The binder covers a surface of a bacterial serine/threonine protein kinase that is built largely from loops, with helices alongside. One loop presents neighboring tyrosines, a longer stretch mixes acidic residues with methionine and tryptophans, and a helix displays arginines beside an aspartate. The binder is a 94-residue miniprotein that meets this surface mainly with its first strand and its second and third helices.

Target sequence: MDREVTALGETYRIIRLLGHGKGGYSYLAEKDNRQFVLKQIHHEPCDYYTFGNKIEAERRDYERLKQAGIRIPEMIAIDEKTERIVKEYIEGDTVFDLVRSGQSAAPYLEQVREMAGKAKAAGLNIDYFPTNFVIRNGLIWYVDYECNEYMDEWNLENWGIRYWSRTPEFEEYLAQHPE

Starting binder sequence: MKAYIERLDAETARKLYEKYKNEPNIHVRLFRNVVMLIELDEEEEEKFQEFIEENEEALKRIPKRLEKMKDEEEIARILRRLAKMFYRLFFGPI

Folding the sequences together gives this model.
Amino acid sequence: MDREVTALGETYRIIRLLGHGKGGYSYLAEKDNRQFVLKQIHHEPCDYYTFGNKIEAERRDYERLKQAGIRIPEMIAIDEKTERIVKEYIEGDTVFDLVRSGQSAAPYLEQVREMAGKAKAAGLNIDYFPTNFVIRNGLIWYVDYECNEYMDEWNLENWGIRYWSRTPEFEEYLAQHPE
Amino acid sequence: MKAYIERLDAETARKLYEKYKNEPNIHVRLFRNVVMLIELDEEEEEKFQEFIEENEEALKRIPKRLEKMKDEEEIARILRRLAKMFYRLFFGPI
């Protein structure tokens, strides 16, 4: 789609849709020969919940994860008038894609455990489901900002790790989501 | 599945809870002024019971933790994470 949009007075060319979710549409965008993720917040009805202030949630989550030292995309702009968020584009395969293809996530386990340790030290959980982790140049990036108060029940070792290999839980997920 | 999870003022939160607490196709919970309202059809209800059984230990402890929390925005975030986990595992990717 050859569409141009602005965020904080800067013009971005929309290259393609990357995805849409509960709170917004994420696009691959370009400015000055650099690529970004441009998120357009929407208020469309959602099948599983409605939302609070999405801009403030994104800002708070980014700041908490940055302070914790978690490797996340840089936040470039938050334009409250247009409800657009621009952030760094992390190009690479997800850990989910790696595991689905039959490859081992073992090279990245030390990294995610380190990331989990930093999150816990800050009193946080992130979403350890492997679609949220992109591999770029041998390093994993948490490409979401969602985080919440630390709870043992949903930490890496008690929950997330089960989806970082071809476990029965991973296979059940694939069977319920064939595509 | 339709879900509504928001921090509200006290009167609005109470009114929504009272309005829906006896509706047979709606699961409503109130933690301080945070309302969680989940509407399920018959097939979705079966999947919800499966989710509860698979996560029984967490679902026993988490509500008790939420009752002790004072940060209502964080309560709402935890409830939304629960809904996301249920939806992701049984309905499709997010």
């Amino acid at each position: 789609m050859d569409r141009e949009v602005t965020a904080l007075g800067e013009t971005y060319r929309i290259i393609r849709l990357l995805g849409h979710g509960k709170g917004g549409y994420s696009y691959l965008a370009e400015k000055d020969n650099r690529q970004f993720v441009l998120k357009q917040i929407h208020h469309e009805p959602c099948d599983y919940y409605t939302f609070g202030n999405k801009i403030e949630a994104e800002r708070r989550d980014y700041e908490r994860l940055k302070q914790a030292g978690i490797r996340i995309p840089e936040m470039i702009a938050i334009d409250e008038k247009t409800e657009r968020i621009v952030k760094e584009y992390i190009e690479g395969d997800t850990v989910f894609d790696l595991v689905r293809s039959g490859q081992s996530a073992a090279p990245y386990l030390e990294q995610v455990r380190e990331m989990a340790g930093k999150a816990k030290a800050a009193g946080l959980n992130i979403d350890y489901f492997p679609t949220n982790f992109v591999i770029r140049n041998g390093l994993i990036w948490y490409v979401d900002y969602e985080c919440n108060e630390y709870m043992d029940e949903w930490n890496l070792e008690n929950w997330g790790i089960r989806y970082w290999s071809r476990t029965p839980e991973f296979e059940e997920y694939l069977a319920q989501h064939p595509e | 599945m339709k879900a509504y999870i928001e921090r509200l003022d006290a009167e609005t939160a109470r009114k929504l809870y009272e309005k829906y607490k006896n509706e047979p196709n709606i699961h409503v919970r109130l933690f301080r002024n945070v309302v969680m309202l989940i509407e399920l059809d018959e097939e979705e209800e079966e999947k919800f019971q499966e989710f509860i059984e698979e996560n029984e230990e967490a679902l026993k402890r988490i509500p008790k933790r939420l009752e002790k929390m004072k940060d209502e925005e964080e309560i709402a975030r935890i409830l939304r994470r629960l809904a996301k986990m249920f939806y992701r595992l049984f309905f499709g990717p997010i």

All structures and binding outcomes described here are computed, and none has been measured. Each variant is made from the running best, initially the starting design, and compared with it.

## Variant 1: Helix 3 and the tail

E74R+R77D+R80Q+G92V is computed to be unfavorable. In the starting binder, Glu74 hydrogen-bonds to the backbone of target Glu149, Arg77 forms a salt bridge with target Asp61, Arg80 rests on target Tyr49, and the Gly92 backbone bonds to target His177. The variant cannot be placed reliably, so its new contacts are unknown. Reversing the charge at position 77 plausibly spoils the salt bridge, but the mutations cannot be judged separately.

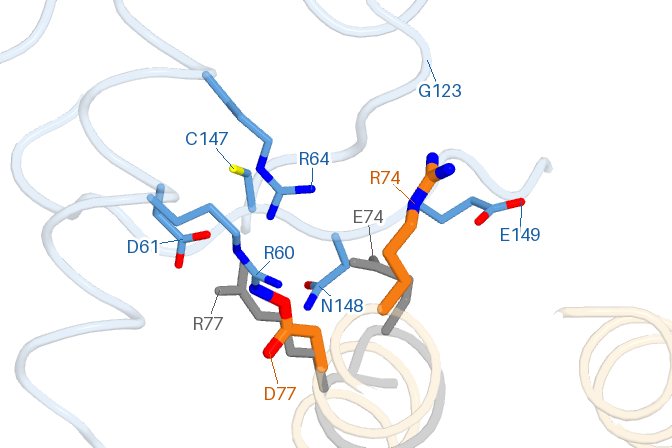
R77D and E74R, with old side chains in gray, new ones in orange, and target residues including Arg60, Asp61, Arg64 and Glu149 in blue. The close-ups each come from a single predicted structure, whose polar contacts are dashed; the discussion ignores those that don't recur across predictions.

## Variant 2: Position 6

The single mutation E6R is computed to be unfavorable. Binder Glu6 lies against target Phe51 and hydrogen-bonds to its backbone, whereas arginine yields no dependable model of the complex. A carboxylate can accept a hydrogen bond from a backbone amide, and the longer, positive arginine presumably cannot fill that role.

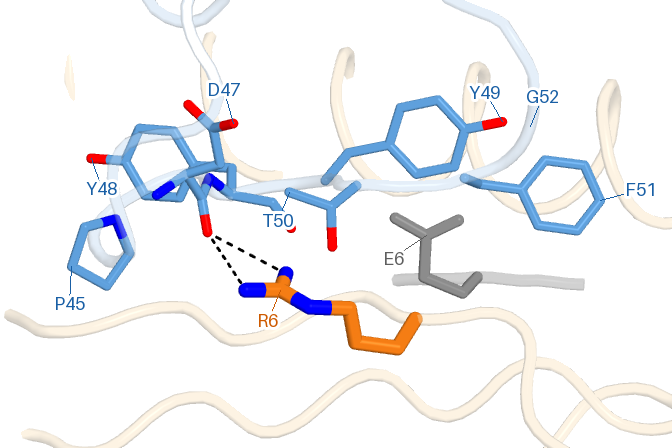
E6R beside target Tyr49, Thr50 and Phe51.

## Variant 3: Strand 1 and helix 3

Together, A3F+E74K+R81H+M85W are computed to be unfavorable. Beforehand, binder Ala3 sits against target Tyr48 and Tyr49, Glu74 meets target Glu149, Arg81 pairs with target Asp127, and Met85 touches target Trp154 and Trp159. Large rings at positions 3 and 85 may crowd these sites, though the resulting complex is too uncertain to show it.

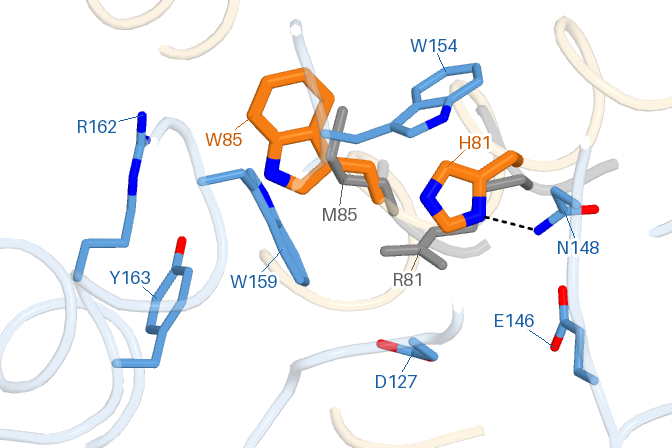
R81H and M85W near target Asp127, Trp154 and Trp159.

## Variant 4: Position 73

E73Y is computed to be favorable and becomes the running best. Binder Glu73 has no steady partner, while the tyrosine packs against target Arg60. An aromatic ring offers arginine a broad face to lie on, which probably explains the gain. Nearby, binder Arg77 moves away from the like charge of target Arg60 and meets target Asn148, although binder Glu6 loses its hydrogen bond to target Phe51.

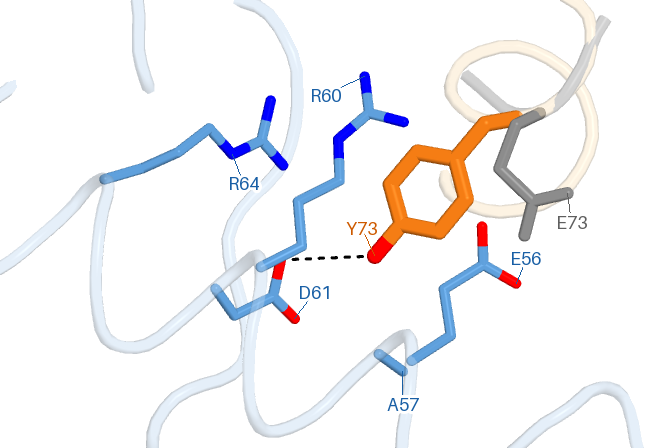
E73Y facing target Ala57, Arg60 and Arg64.

## Variant 5: Helices 2 and 3

The effect of E54Q+R61M+Y73F+E74L is computed to be strongly unfavorable. In the running best, binder Glu54 is near target Glu172, Arg61 touches target Glu153, and Tyr73 touches target Arg60. Binder Glu74 pairs with target Arg64 and bonds to the backbone of target Glu149. Leucine can make neither of these polar interactions, a possible cause, but the variant has no trustworthy placement and the other mutations may contribute.

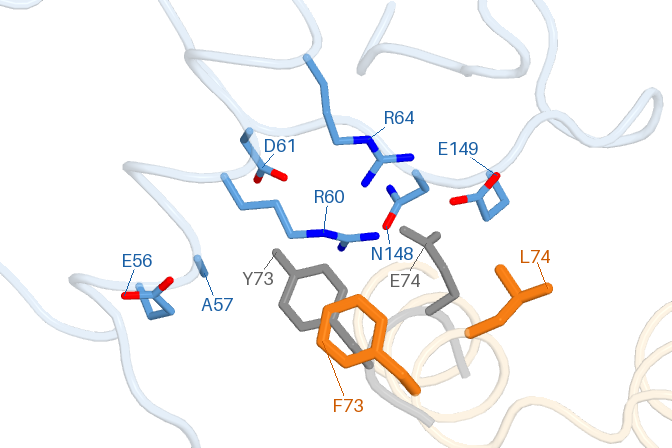
E74L and Y73F near target Arg60, Arg64 and Glu149.

## Variant 6: Position 65

R65K is computed to be neutral, so arginine stays. Both side chains lie against target Met151. Lysine trades a hydrogen bond to the backbone of target Tyr150 for a salt bridge with target Glu153, apparently an even exchange.

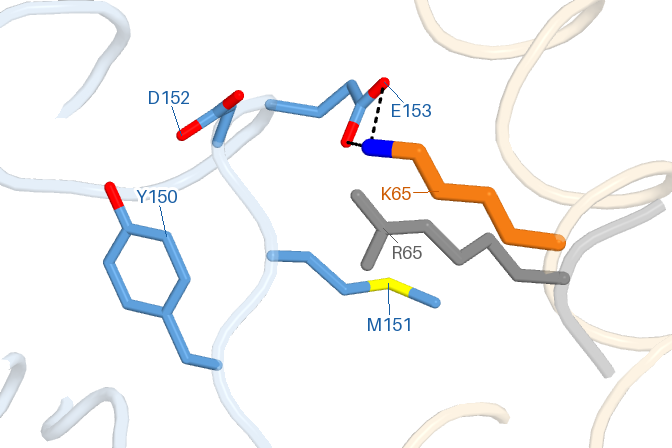
R65K alongside target Tyr150, Met151 and Glu153.

## Variant 7: Position 81

With R81F, the change is computed to be favorable, and it is carried forward. Binder Arg81 forms a salt bridge with target Asp127 and a hydrogen bond with target Asn148. Phenylalanine gives these up but still packs against target Asp127 and Trp154, while binder Ile78 gains contact with target Asn148 and binder Arg77 loses it.

A salt bridge does not always repay the cost of taking a charge out of water. Beside a tryptophan, a neutral ring may be the better fit, especially as binder Lys84 and Arg88 remain available to target Asp127.

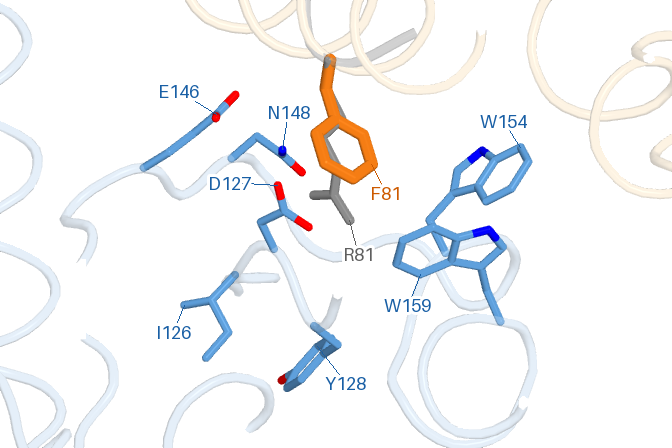
R81F among target Asp127, Asn148 and Trp154.

## Variant 8: Positions 62, 74, 84 and 89

I62M+E74D+K84R+L89Y is computed to be strongly unfavorable. Binder Ile62 fits against target Met151, Glu153 and Trp154, but methionine only grazes Met151. Likewise, tyrosine at 89 makes glancing contacts where leucine packs against target Tyr163 and Tyr173. The shorter binder Asp74 keeps its bridge to target Arg64 but loses target Arg60 and the Glu149 backbone, while binder Arg84 retains lysine's salt bridges. Every charge is conserved, which suggests that shape and reach matter.

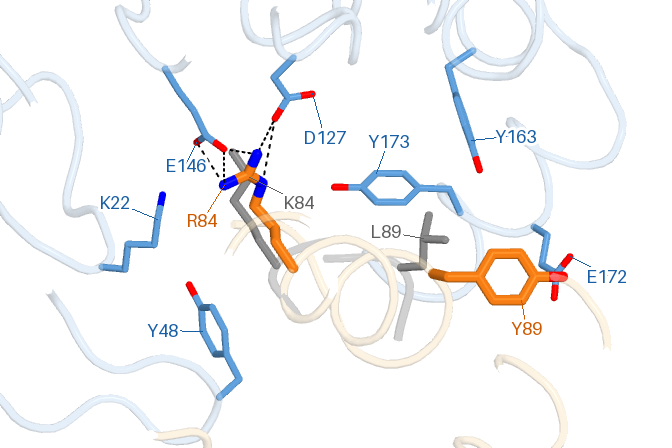
K84R and L89Y with target Asp127, Glu146, Tyr163 and Tyr173.

## Variant 9: Positions 73, 78, 80 and 92

Combining Y73E+I78Y+R80W+G92H is computed to be very unfavorable. Some contacts grow: binder Tyr78 hydrogen-bonds to target Trp154, Trp80 lies against target Lys22 and Tyr49, and His92 meets target His177. However, position 73 nearly lets go of target Arg60, and binder Arg61 and Ile62 lose packing around target Met151 and Glu153. The added bulk may displace helix 2, costing more than the new contacts return.

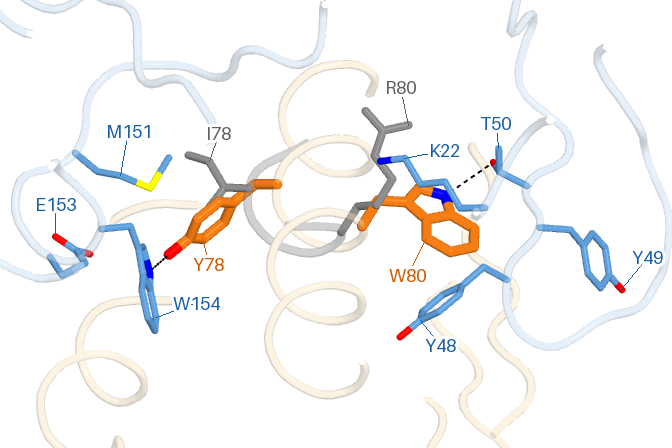
I78Y and R80W near target Lys22, Tyr49, Met151 and Trp154.

## Variant 10: Position 2

K2R is computed to make little difference and is not kept. Either side chain only brushes target Asp47, so there seems little to gain or lose locally.

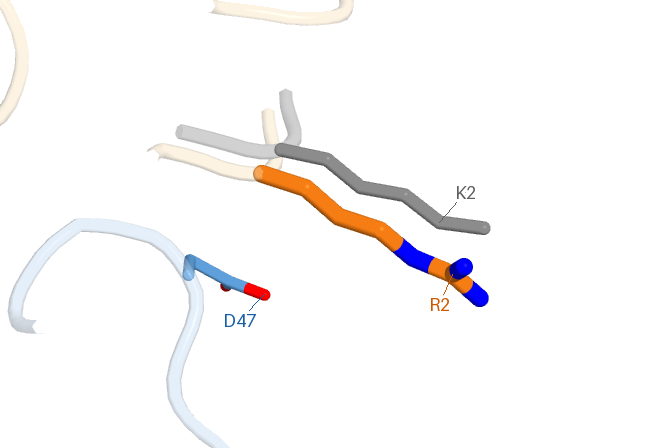
K2R next to target Asp47.

## Variant 11: Positions 58, 74, 81 and 84

As a set, A58S+E74L+F81Q+K84H is computed to be strongly unfavorable. No reliable complex emerges, leaving only the old contacts as a guide. Binder Ala58 and Phe81 both touch target Trp154 and become polar. Binder Glu74, paired with target Arg60 and Arg64, loses its charge, as largely does binder Lys84, paired with target Asp127 and Glu146. Any of these changes could contribute.

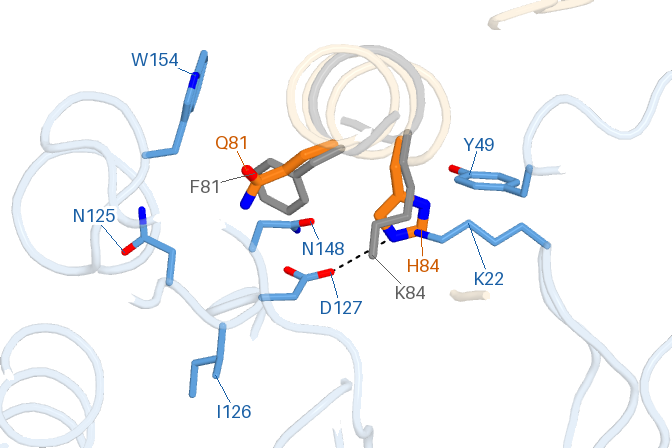
K84H and F81Q near target Lys22, Asp127 and Trp154.

## Variant 12: A loop and helix 2

N22K+P24A+E54R+A58L is computed to be favorable, and all four mutations enter the running best. Binder Glu54 sits near the like charge of target Glu172, and arginine turns that encounter into a salt bridge. Leucine at 58 reaches target Asn158 and Trp159, where alanine touches Glu153 and Trp154. Binder Phe51 also gains contact with target Trp159, and binder Asn55 bonds to target Arg162. Positions 22 and 24 have no steady target contact before or after, so the helix mutations are the likelier contributors, though neither is tested alone.

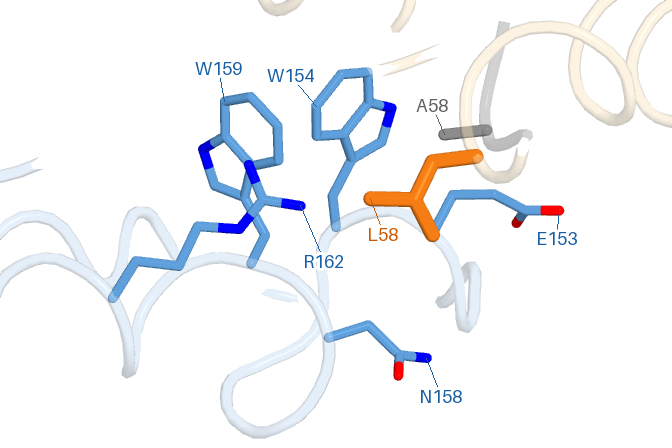
A58L with target Glu153, Trp154, Asn158 and Trp159.

## Variant 13: Position 61

For R61K, the outcome is computed to be neutral, and the running best stands. Binder Arg61 packs against target Glu153 and forms a salt bridge with it, while lysine scarcely reaches it. This bridge therefore appears to add little.

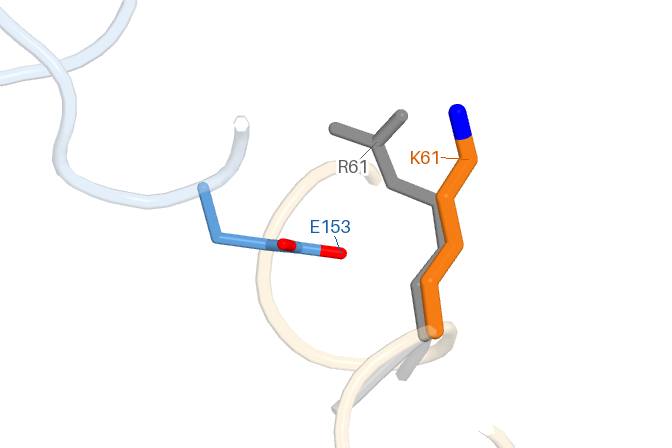
R61K beside target Glu153.

## Variant 14: Positions 74, 87, 90 and 93

E74Q+Y87F+F90I+P93V is computed to be highly unfavorable. Glutamine at 74 loses the bridges to target Arg60 and Arg64 and the bond to the target Glu149 backbone. Without its hydroxyl, position 87 keeps target Tyr48 but loses target Asp47. Position 90 remains marginal, and binder Val93 gains a backbone hydrogen bond to target Tyr173. The polar losses, together with lost contacts at target Thr50, plausibly outweigh that gain.

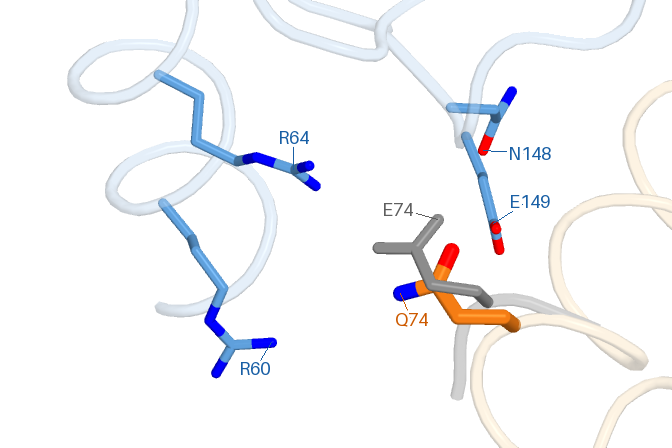
E74Q among target Arg60, Arg64, Asn148 and Glu149.

## Variant 15: Position 81

The mutation F81Y is computed to be neutral, and phenylalanine is retained. Tyrosine preserves the packing against target Asp127 and Trp154 and adds a hydrogen bond to Asp127. That bond may only repay the cost of stripping water from the hydroxyl.

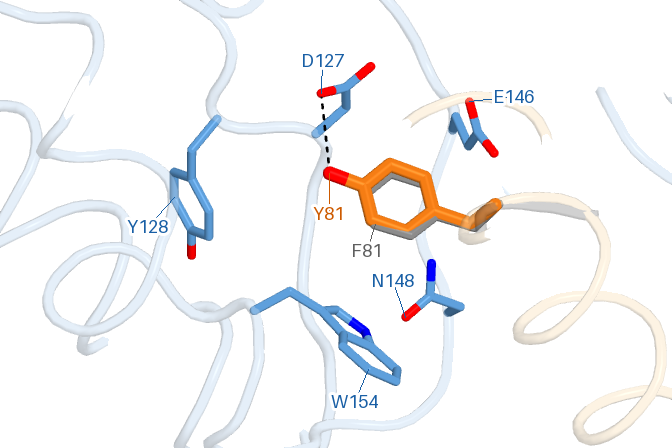
F81Y near target Asp127, Asn148 and Trp154.

## Variant 16: Positions 1, 6, 54 and 78

Introducing M1Q+E6H+R54E+I78Y is computed to be strongly unfavorable. Binder positions 1 and 6 release target Tyr48 and Thr50, respectively, and binder Tyr4 and Ile5 also lose Thr50. Glutamate at 54 again faces target Glu172 with a like charge, while position 78 still touches target Met151. A loosened strand and renewed repulsion are both reasonable explanations.

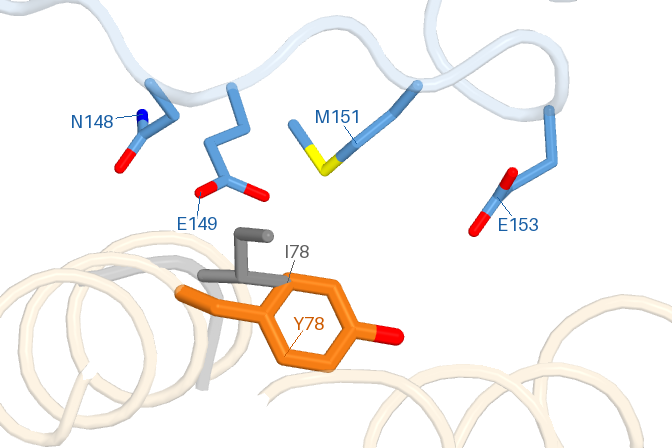
I78Y beside target Asn148, Met151 and Glu153.

## Variant 17: Position 73

On its own, Y73E is computed to be unfavorable. Packing against target Arg60 disappears, and glutamate finds no steady partner despite its complementary charge. This reversal of variant 4 supports the inference that tyrosine's packing is useful here.

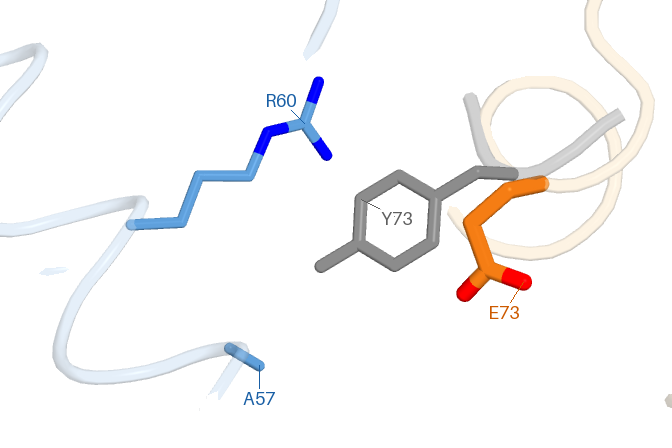
Y73E facing target Ala57 and Arg60.

## Variant 18: Positions 62, 73, 88 and 90

I62L+Y73W+R88K+F90Y is computed to be strongly unfavorable. Leucine at 62 keeps target Met151 but loses Glu153 and Trp154, and binder Phe51 and Asn55 lose target Trp159 and Arg162, respectively. Binder Trp73 still meets target Arg60 and adds Ala57, binder Lys88 keeps arginine's contacts, and position 90 stays peripheral. A less well seated helix 2 may be responsible, but the contacts do not fully explain so large an effect.

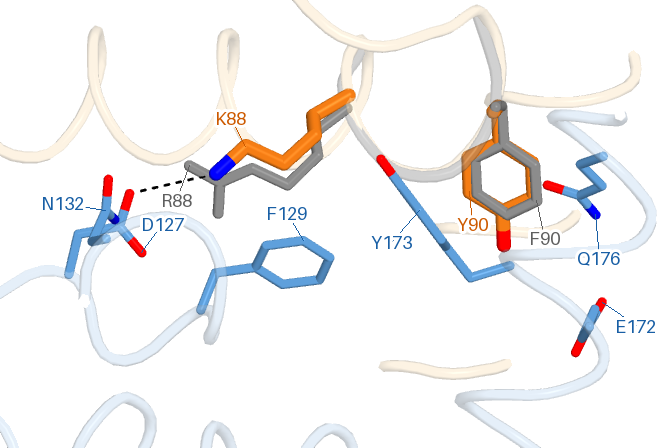
R88K and F90Y near target Asp127, Phe129, Glu172 and Gln176.

## The resulting design

The overall best is variant 12, which carries N22K+P24A+E54R+A58L+E73Y+R81F. It is computed to be far more favorable than the starting design, and its interface is predicted with confidence.

Final binder sequence: MKAYIERLDAETARKLYEKYKKEANIHVRLFRNVVMLIELDEEEEEKFQEFIERNEELLKRIPKRLEKMKDEYEIARILRFLAKMFYRLFFGPI

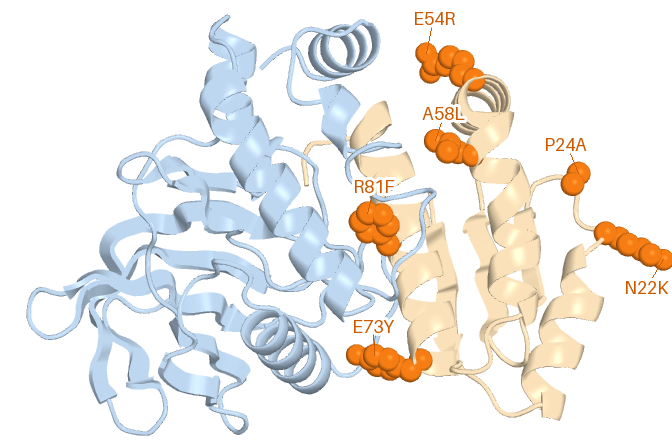
The whole final complex, with the target in pale blue, the binder in pale orange and side chains that differ from the start as orange spheres.

## What the target wants from a binder

The predictions most clearly favor aromatic side chains at two positions in binder helix 3, each tested alone: tyrosine at 73 against target Arg60, and phenylalanine or tyrosine at 81 against target Asp127 and Trp154. Binder Leu58, Ile62, Ile78, Met85 and Leu89 cover the target's Met151, Trp154, Trp159 and Tyr163. Evidence for keeping these nonpolar shapes comes only from combined mutations.

With the same caution, the predictions favor arginine at 54 opposite target Glu172, glutamate at 74 between target Arg60 and Arg64, and positive side chains at 84 and 88 near target Asp127. Every variant that replaces binder Glu74 fares worse, although none isolates it. They also favor keeping the first strand, including Glu6, and binder Tyr87 against the target loop from Asp47 to Thr50. Binder positions 2, 61 and 65 accept either lysine or arginine.

The choices to avoid, by these predictions, are arginine at 6, glutamate at 73 and arginine at 81, and less certainly an acid at 54, a reshaped side chain at 62 or extra bulk at 78. An added hydrogen bond or salt bridge does not by itself promise stronger predicted binding on this surface.